Reading side-chain changes in a nanobody against a PG0870-related protein

The target, a Bacteroides PG0870-related protein or possibly one domain of it: MEKEYRYSLDNRRGANFIHICPNCGKRKFKRYIDNTTMEYIAEDVGKCNRLIKCGFHKPPKVHFQEHPEEKTKRNELYRKKKATKIPN

The starting nanobody: QVQLQESGGGLVQAGGSLRLSCAASGSISRIMFMTWYRQAPGKQREWVATMYRGGNTNYASSVEGRFTLSRDNAKNTVYLQMNSLKPEDTAVYYCNLYDNYNTYWGQGTQVTVSS

Here is the predicted structure of the unmutated complex.
């Protein structure tokens, strides 16, 4: 089945895939991936697993409201990757 | 439902200082972070600094060491102390607030640094 989401939380297991939360400082933070590039969007774009004591969640939509130029660049890259006859 | 009011902008000579304020009012449930951005004429909006609810701060490299965030939680207000100002700091400075659901923007305050 084709992937339905352009951006998603990194669901990979292991210590290398859990990060320091920008709000609370604990290593309980999952970051969002751009599924086009398989790279993280930004260091503060993610969700802290400490739901009660922290609750921090910055989704990609909020990041792109702050950085509309980055969204434009990512959309260009997405279009180029969809043009499957020419490698990026 | 949330209003942001920036203040403290003005005209200052290079090397001078200004202190910006961003006061949040209205139906505030929970502030997750407040951010300063700036936009100079003919340029894209630039991130300046972020204050997270937990107290951590982060600064753009162009302002680190010269600008300092602080806050007054009782007033839902974040301050940006701007020291050693340069002409390239000239811009409209915008405050942004995120509460885990919505983002809110102020209308901006002009900072002009003359050489």
């Amino acid at each position: 089945m084709e992937k339905e989401y352009r951006y998603s939380l990194d669901n990979r297991r292991g210590a290398n895939f859990i990060h320091i939360c920008p709000n609370c400082g604990k290593r309980k933070f999952k970051r969002y991936i751009d599924n086009t590039t398989m790279e993280y969007i930004a260091e503060d774009v993610g969700k802290c697993n400490r739901l009660i004591k922290c609750g921090f969640h910055k989704p990609p939509k909020v990041h792109f409201q702050e950085h509309p130029e980055e969204k434009t660049k990512r959309n260009e890259l997405y279009r180029k990757k969809k043009a499957t006859k020419i490698p990026n | 439902q949330v209003q942001l009011q920036e203040s403290g902008g003005g005209l200052v000579q290079a090397g001078g200082s200004l202190r910006l304020s961003c006061a949040a009012s209205g139906s505030i449930s929970r502030i997750m972070f407040m951010t300063w951005y700036r936009q100079a004429p003919g340029k894209q909006r630039e991130w300046v600094a972020t204050m997270y609810r937990g107290g951590n701060t982060n600064y753009a490299s162009s302002v680190e060491g010269r600008f300092t965030l602080s806050r007054d939680n009782a007033k839902n207000t974040v301050y940006l102390q701007m020291n050693s100002l340069k002409p390239e700091d000239t811009a409209v400075y915008y405050c942004n607030l995120y509460d885990n659901y919505n983002t809110y923007w102020g209308q901006g305050t002009q900072v002009t640094v003359s050489s």

Every structure and outcome here is computed; nothing has been measured. Numbering runs sequentially along each chain, without an antibody scheme.

The site on the target spans loops around P22 and N23, D44, and C54 to K58, plus a helical region including V62, Q65 and E66. The binder's CDR1 rests against target F56 and K58, and its CDR2 meets P22, N23 and D44. CDR3 reaches target G55, H57, V62 and Q65, while the framework covers E66 and E69. Each design changes the binder and is compared with the current lead, initially the starting nanobody.

What does M32Y+T103Q, in CDR1 and CDR3, do to the complex?

Prediction: The pair greatly destabilizes it. Binder M32 lies against target F56, whereas the tyrosine only grazes target N23. Q103 preserves the threonine's hydrogen bond to target Q65, but binder Y37 loses its bond to target E66. A rigid ring may fit poorly where flexible methionine sits, though the changes are not separated.

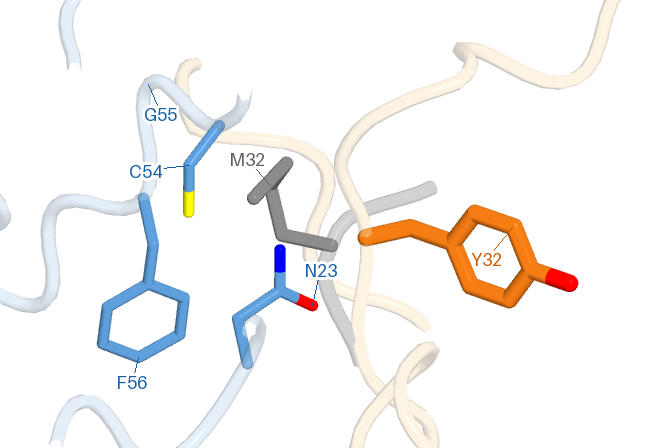
M32Y near target N23 and F56, with the old side chain gray, the new one orange and target residues blue. Only one of the repeated predictions is pictured each time, with dashes for its possible hydrogen bonds; the text counts only contacts that most of the models share.

How does F33H+Y52F, in CDR1 and CDR2, compare?

Prediction: It comes out behind. Binder H33 still touches target F56 and trades packing against K58 for a hydrogen bond to it. F52 keeps the tyrosine's packing on target P22, N23, D44 and F56, but has no hydroxyl to offer D44. Either change could carry the cost.

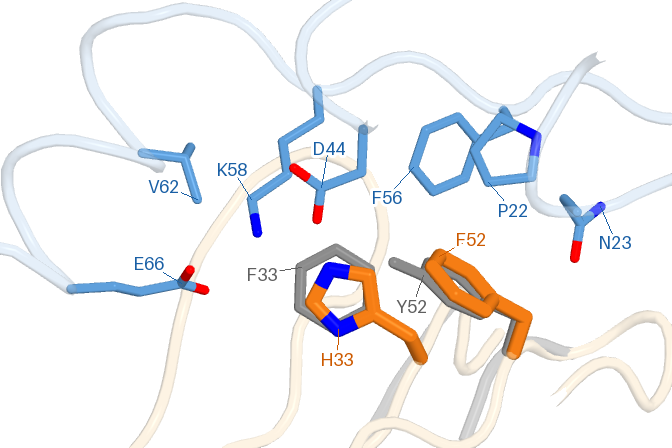
F33H and Y52F among target P22, N23, D44, F56 and K58.

What follows from R53Y+Y98H, in CDR2 and CDR3?

Prediction: Binding is expected to weaken sharply. Binder R53 hydrogen-bonds to target N23 and the C54 backbone; Y53 merely brushes N23. Binder Y98 bonds to the target H57 backbone and packs against H57, K58 and V62, of which H98 keeps only V62. Binder N100 also loses its bonds to target G55 and H57, suggesting that both loops are unsettled.

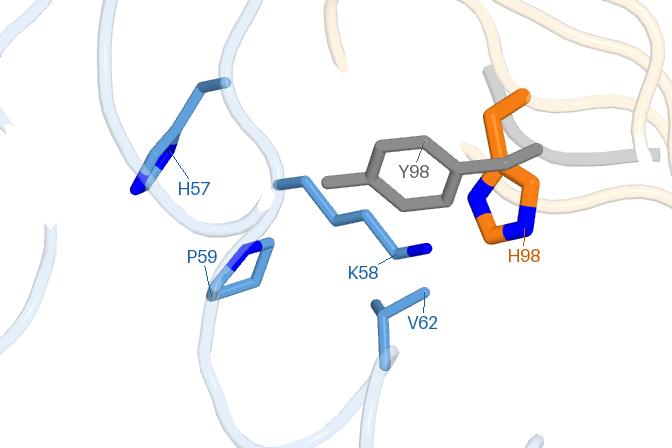
Y98H beside target H57, K58 and V62.

What about T103F alone, in CDR3?

Prediction: The calculation strongly disfavors it. Threonine's hydrogen bond to target Q65 gives way to ring contacts with V62, Q65 and E66, while binder Y98 slips off target K58. The ring may be too bulky beside this helix, despite touching more of it.

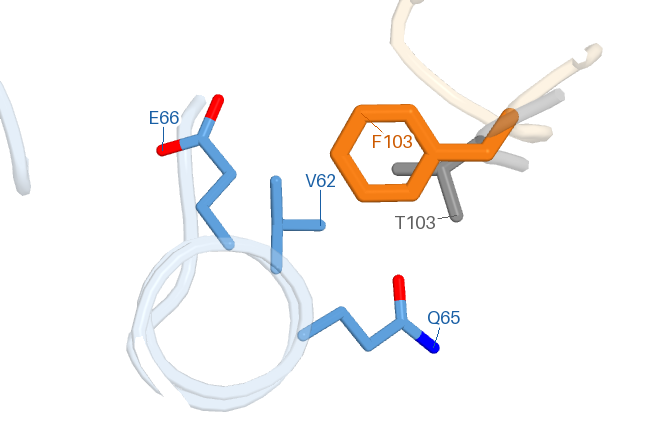
T103F next to target V62, Q65 and E66.

How does Y52D fare in CDR2?

Prediction: It falls far behind, and no reliable pose emerges. Aspartate removes the ring lying against target P22, N23 and F56. It would also put a negative charge near target D44, tyrosine's hydrogen-bond partner, so lost packing and repulsion are both plausible causes.

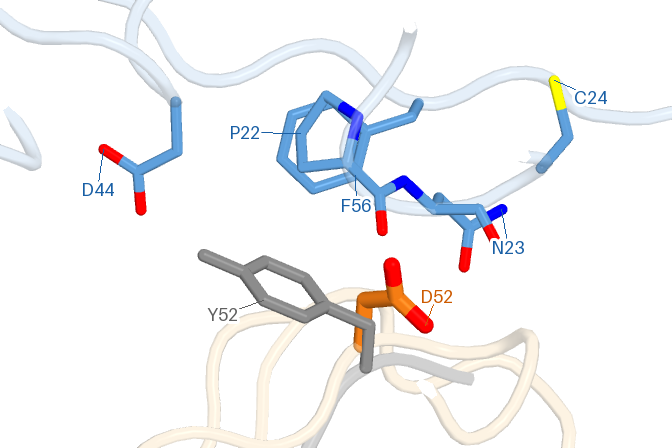
Y52D laid onto the earlier pose, near target P22, N23, D44 and F56.

What is the effect of G54A+N56R, both in CDR2?

Prediction: The pair is predicted to strengthen binding and becomes the current lead. Binder A54 keeps its backbone hydrogen bond to target N23 and adds packing there. R56 retains asparagine's bond to the target P22 backbone while extending along N23, C24 and G25. Fuller coverage of this loop may outweigh binder R53's lost bond to target C54, though neither change can be credited alone.

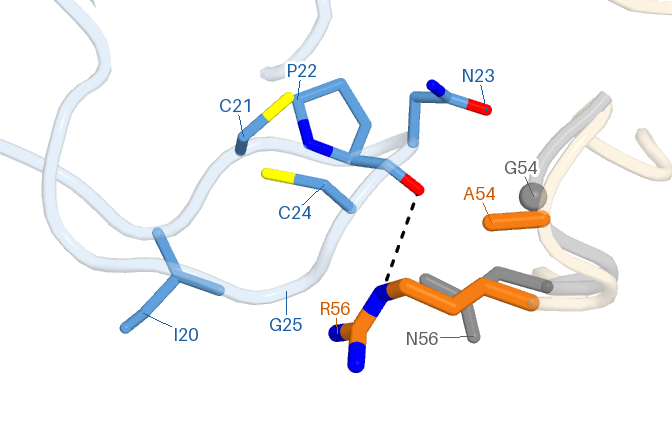
G54A and N56R along target P22, N23, C24 and G25.

With that pair in place, what does R56Y do?

Prediction: The complex is substantially destabilized. Tyrosine touches only target G25, giving up arginine's bond to the P22 backbone and its packing on N23 and C24. Neighboring CDR2 contacts with target N23 also rearrange. A stiff ring probably cannot reach that backbone as asparagine and arginine do.

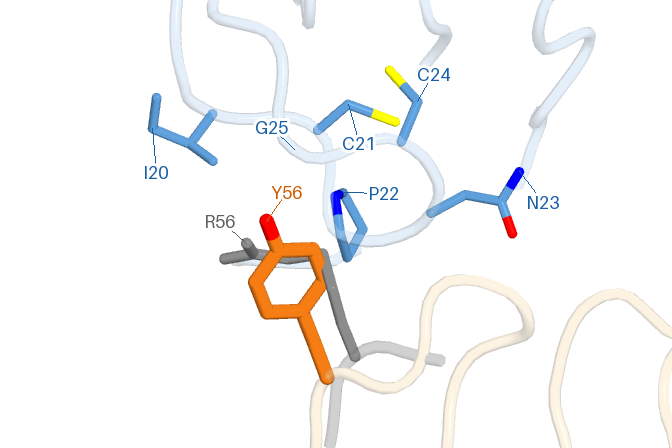
R56Y beside target P22, N23, C24 and G25.

Where does R30G+Y52R, in CDR1 and CDR2, land?

Prediction: It lands far behind, with no trustworthy placement of the binder. Binder R30 only skims target C54 in the current lead, whereas Y52 is extensively engaged. Arginine might complement target D44, but losing the ring is the likelier problem; glycine could also loosen CDR1.

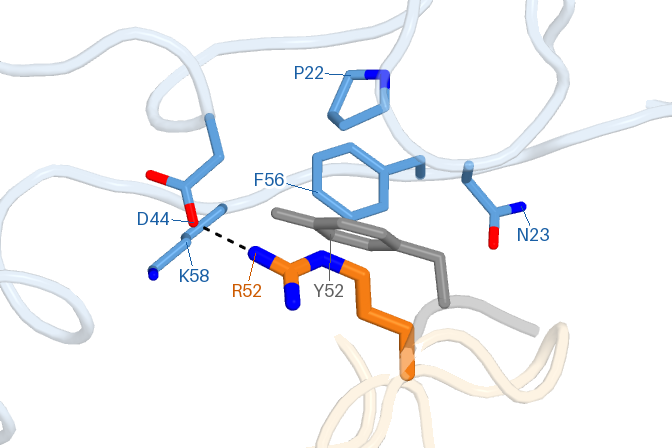
Y52R near target P22, N23, D44 and F56.

How does the calculation treat T103I?

Prediction: It favors the change, which joins the current lead. By this stage binder T103 makes only glancing contact with target V62 and Q65. Isoleucine packs against target Q65 and E66, and binder N96 gains a hydrogen bond to E66. A branched hydrocarbon seems to suit the carbon portions of these polar side chains without phenylalanine's bulk.

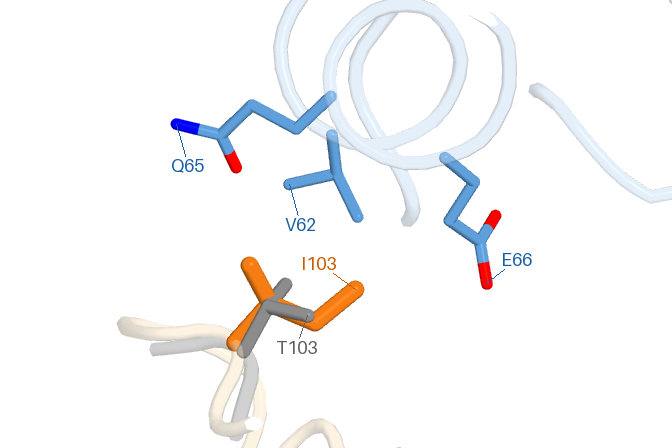
T103I beside target V62, Q65 and E66.

What happens with R56A+Y98K?

Prediction: Modelled binding weakens greatly. Neither new side chain keeps a stable contact, so the hydrogen bonds to the target P22 and H57 backbones disappear together. The pose shifts, and binder Y37 lets go of target E66 and H67. Alanine is probably too short, and lysine may be unwelcome near target K58.

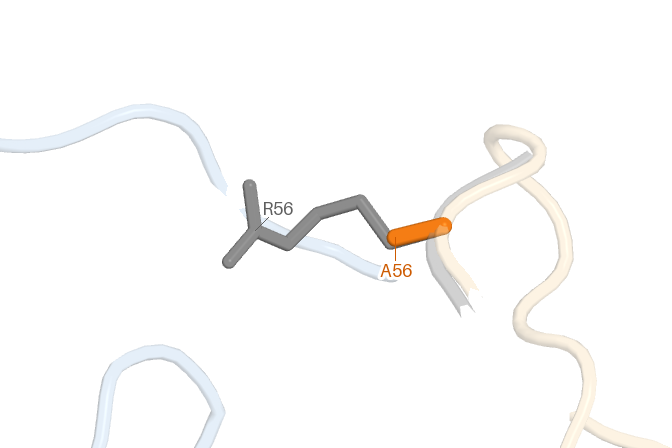
R56A with the old binder laid onto the new pose, and no target residue close enough to be drawn.

How does F33Y+T35K, within CDR1, compare?

Prediction: It comes out ahead and is carried forward as the current lead. Binder Y33 keeps phenylalanine's packing on target F56 and K58 and adds hydrogen bonds to K58 and E66. Binder T35 scarcely reaches target E66, but K35 forms salt bridges with both D44 and E66. These pairings may outweigh the lysine's proximity to positively charged target K58; each change's share is unknown.

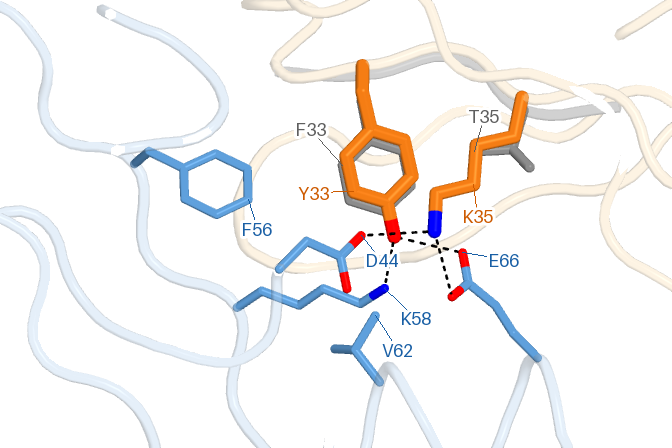
F33Y and T35K among target D44, F56, K58 and E66.

What does Y52D+R56E do to CDR2's interface?

Prediction: The design is heavily disfavored, and its pose cannot be established. It removes both the ring beside target P22 and F56 and the arginine along N23 to G25, adding negative charge in their place. Y52D alone was already very costly in the prediction, so little can be concluded about R56E.

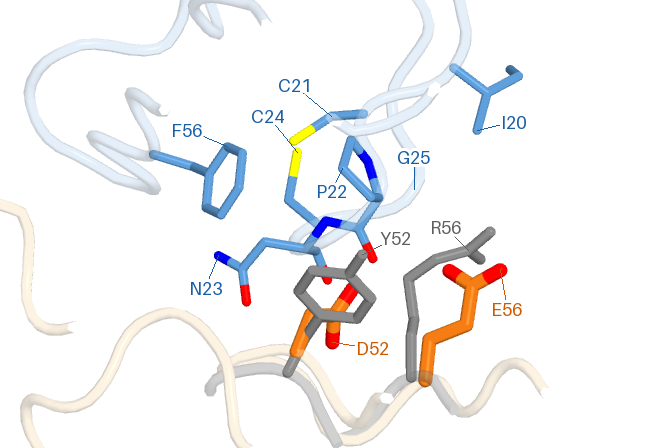
Y52D and R56E laid onto the earlier pose, near target P22, N23, G25 and F56.

What is expected of Y33H+Y52L?

Prediction: The pair destabilizes the complex. Binder H33 stays on target F56 and bonds to D44, but gives up tyrosine's bonds to K58 and E66. L52 retains only target P22, losing N23, F56 and the bond to D44. The smaller side chains appear to cover this central patch less well.

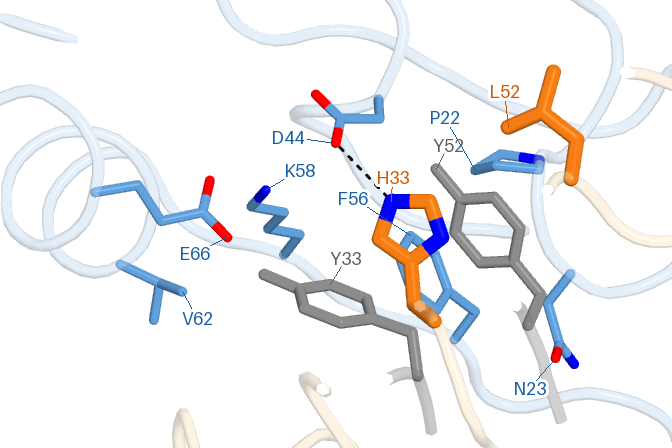
Y33H and Y52L among target P22, D44, F56, K58 and E66.

How does Y52D alone behave now that binder K35 is present?

Prediction: It again trails by a wide margin, without a dependable pose. The added lysine and the other accumulated changes apparently cannot compensate for exchanging the ring, and its bond to target D44, for a carboxylate.

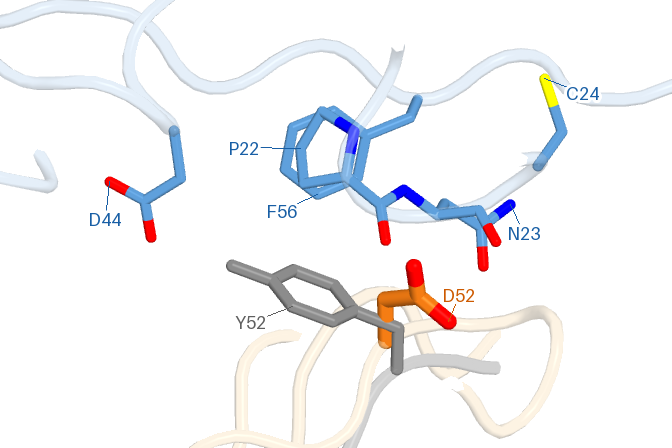
Y52D laid onto the earlier design's pose, beside target P22, N23, D44 and F56.

What comes of Y98V+I103V in CDR3?

Prediction: Binding is expected to weaken. Binder V103 still packs against target Q65 and E66. V98, however, loses the bond to the target H57 backbone and the packing on K58, only lightly touching V62 and E66. Insufficient reach at position 98 is the likelier cause, though it is not isolated.

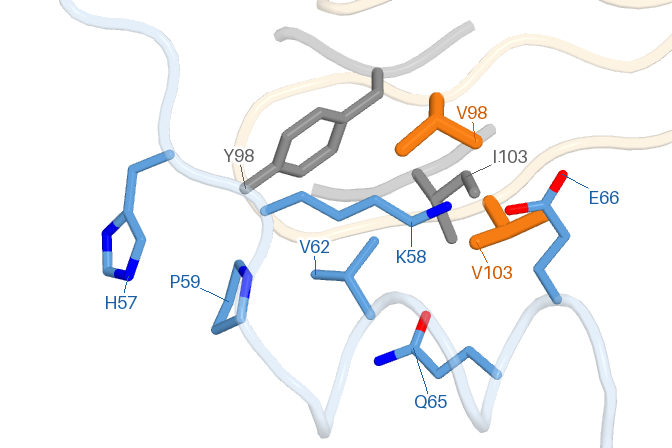
Y98V and I103V near target H57, K58, V62, Q65 and E66.

How does Y33R+Y98G fare?

Prediction: The calculation disfavors it. Binder R33 keeps the packing on target F56 and K58 and forms a salt bridge with E66, but brings like charge close to K58. G98 has no lasting target contact, and binder K35 loses its salt bridge to target D44. Crowded positive charges and the missing ring could both contribute.

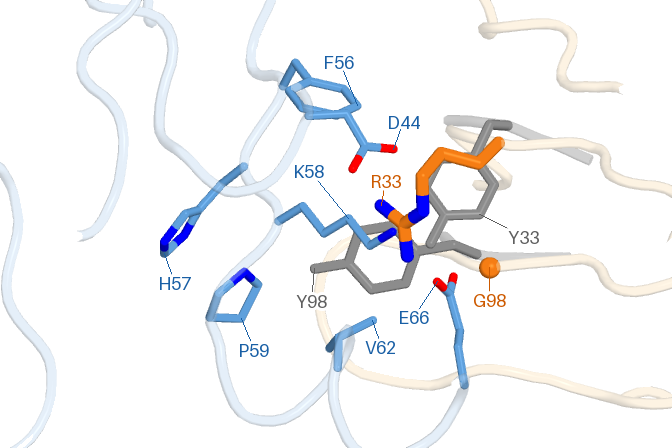
Y33R and Y98G among target D44, F56, H57, K58 and E66.

What is the result of Y52F+Y98M?

Prediction: Computed binding is essentially unchanged, and the current lead stays. Both positions lose their hydrogen bonds, but F52 packs against target P22, N23, D44 and F56, and M98 against K58 and V62. Binder N100 releases target G55 and H57, while binder Y101 gains contacts with H57 and P59. Preserved packing, perhaps helped by this rearrangement, seems able to cover for the missing hydroxyls.

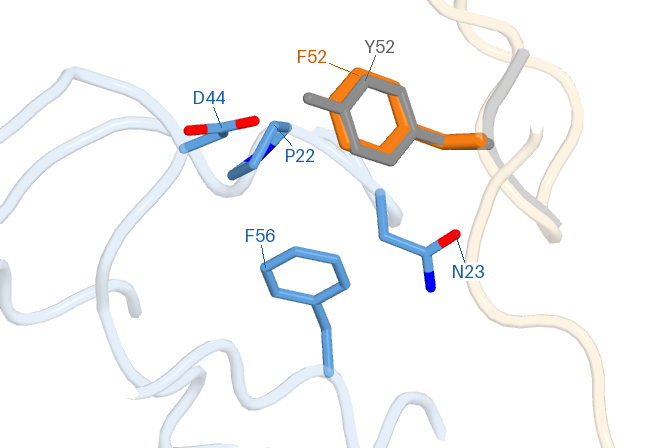
Y52F beside target P22, N23, D44 and F56.

What does Y98H do by itself?

Prediction: It comes out far behind. Yet histidine keeps tyrosine's bond to the target H57 backbone and its packing on K58 and V62. Elsewhere, binder Q44 leaves target E69 and binder Y33 gains packing on E66. These contacts do not explain so large a drop.

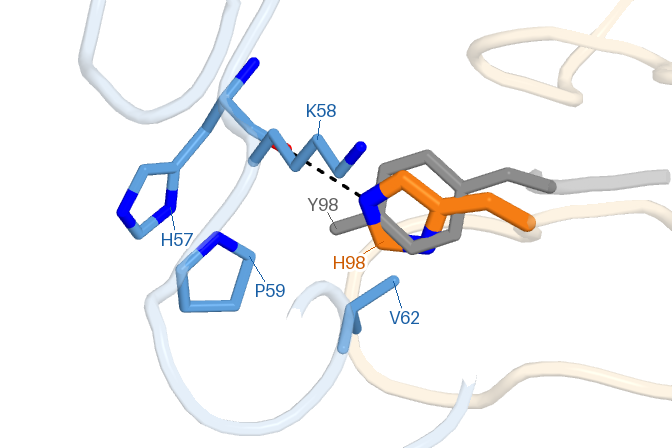
Y98H next to target H57, K58 and V62.

The best design overall carries F33Y+T35K+G54A+N56R+T103I. It has a confidently modelled interface and is far ahead of the starting nanobody in the prediction.

Its sequence: QVQLQESGGGLVQAGGSLRLSCAASGSISRIMYMKWYRQAPGKQREWVATMYRAGRTNYASSVEGRFTLSRDNAKNTVYLQMNSLKPEDTAVYYCNLYDNYNIYWGQGTQVTVSS

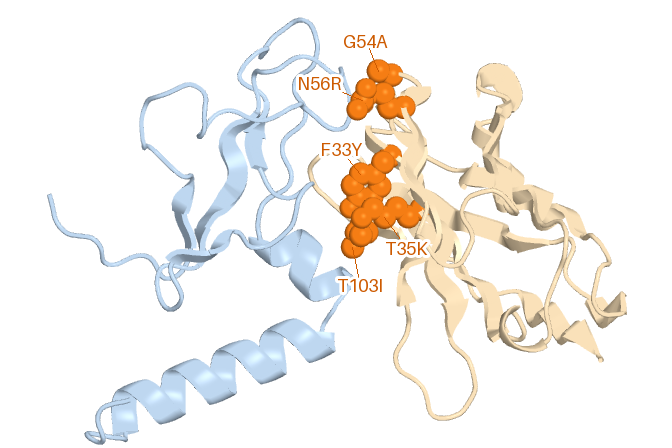
The whole final complex, with the target pale blue, the binder pale orange and side chains that differ from the start as orange spheres.

For the target's P22 to G25 loop, the predictions favor an aromatic ring at binder position 52, with tyrosine also bonding to target D44, although phenylalanine is tolerated alongside Y98M. They favor alanine at 54 together with arginine at 56, which bonds to the target's backbone and lies along the loop. In the center, they favor binder Y33 with K35, covering target F56 and engaging D44, K58 and E66.

Toward the target's helical region, binder position 98 seems to need a sizeable, largely nonpolar side chain against target K58 and V62: tyrosine, or methionine in the pairing tested. Position 103 does best with isoleucine. Binder M32, R53, N96 and N100, and framework residues Y37, Q44, R45 and W105, complete the modelled interface.

The clearest changes to avoid, each strongly disfavored by the calculation on its own, put aspartate at binder position 52, tyrosine at 56, histidine at 98 or phenylalanine at 103. Paired changes also argue, less directly, against arginine or leucine at 52, histidine or arginine at 33, and lysine or very small residues at 98.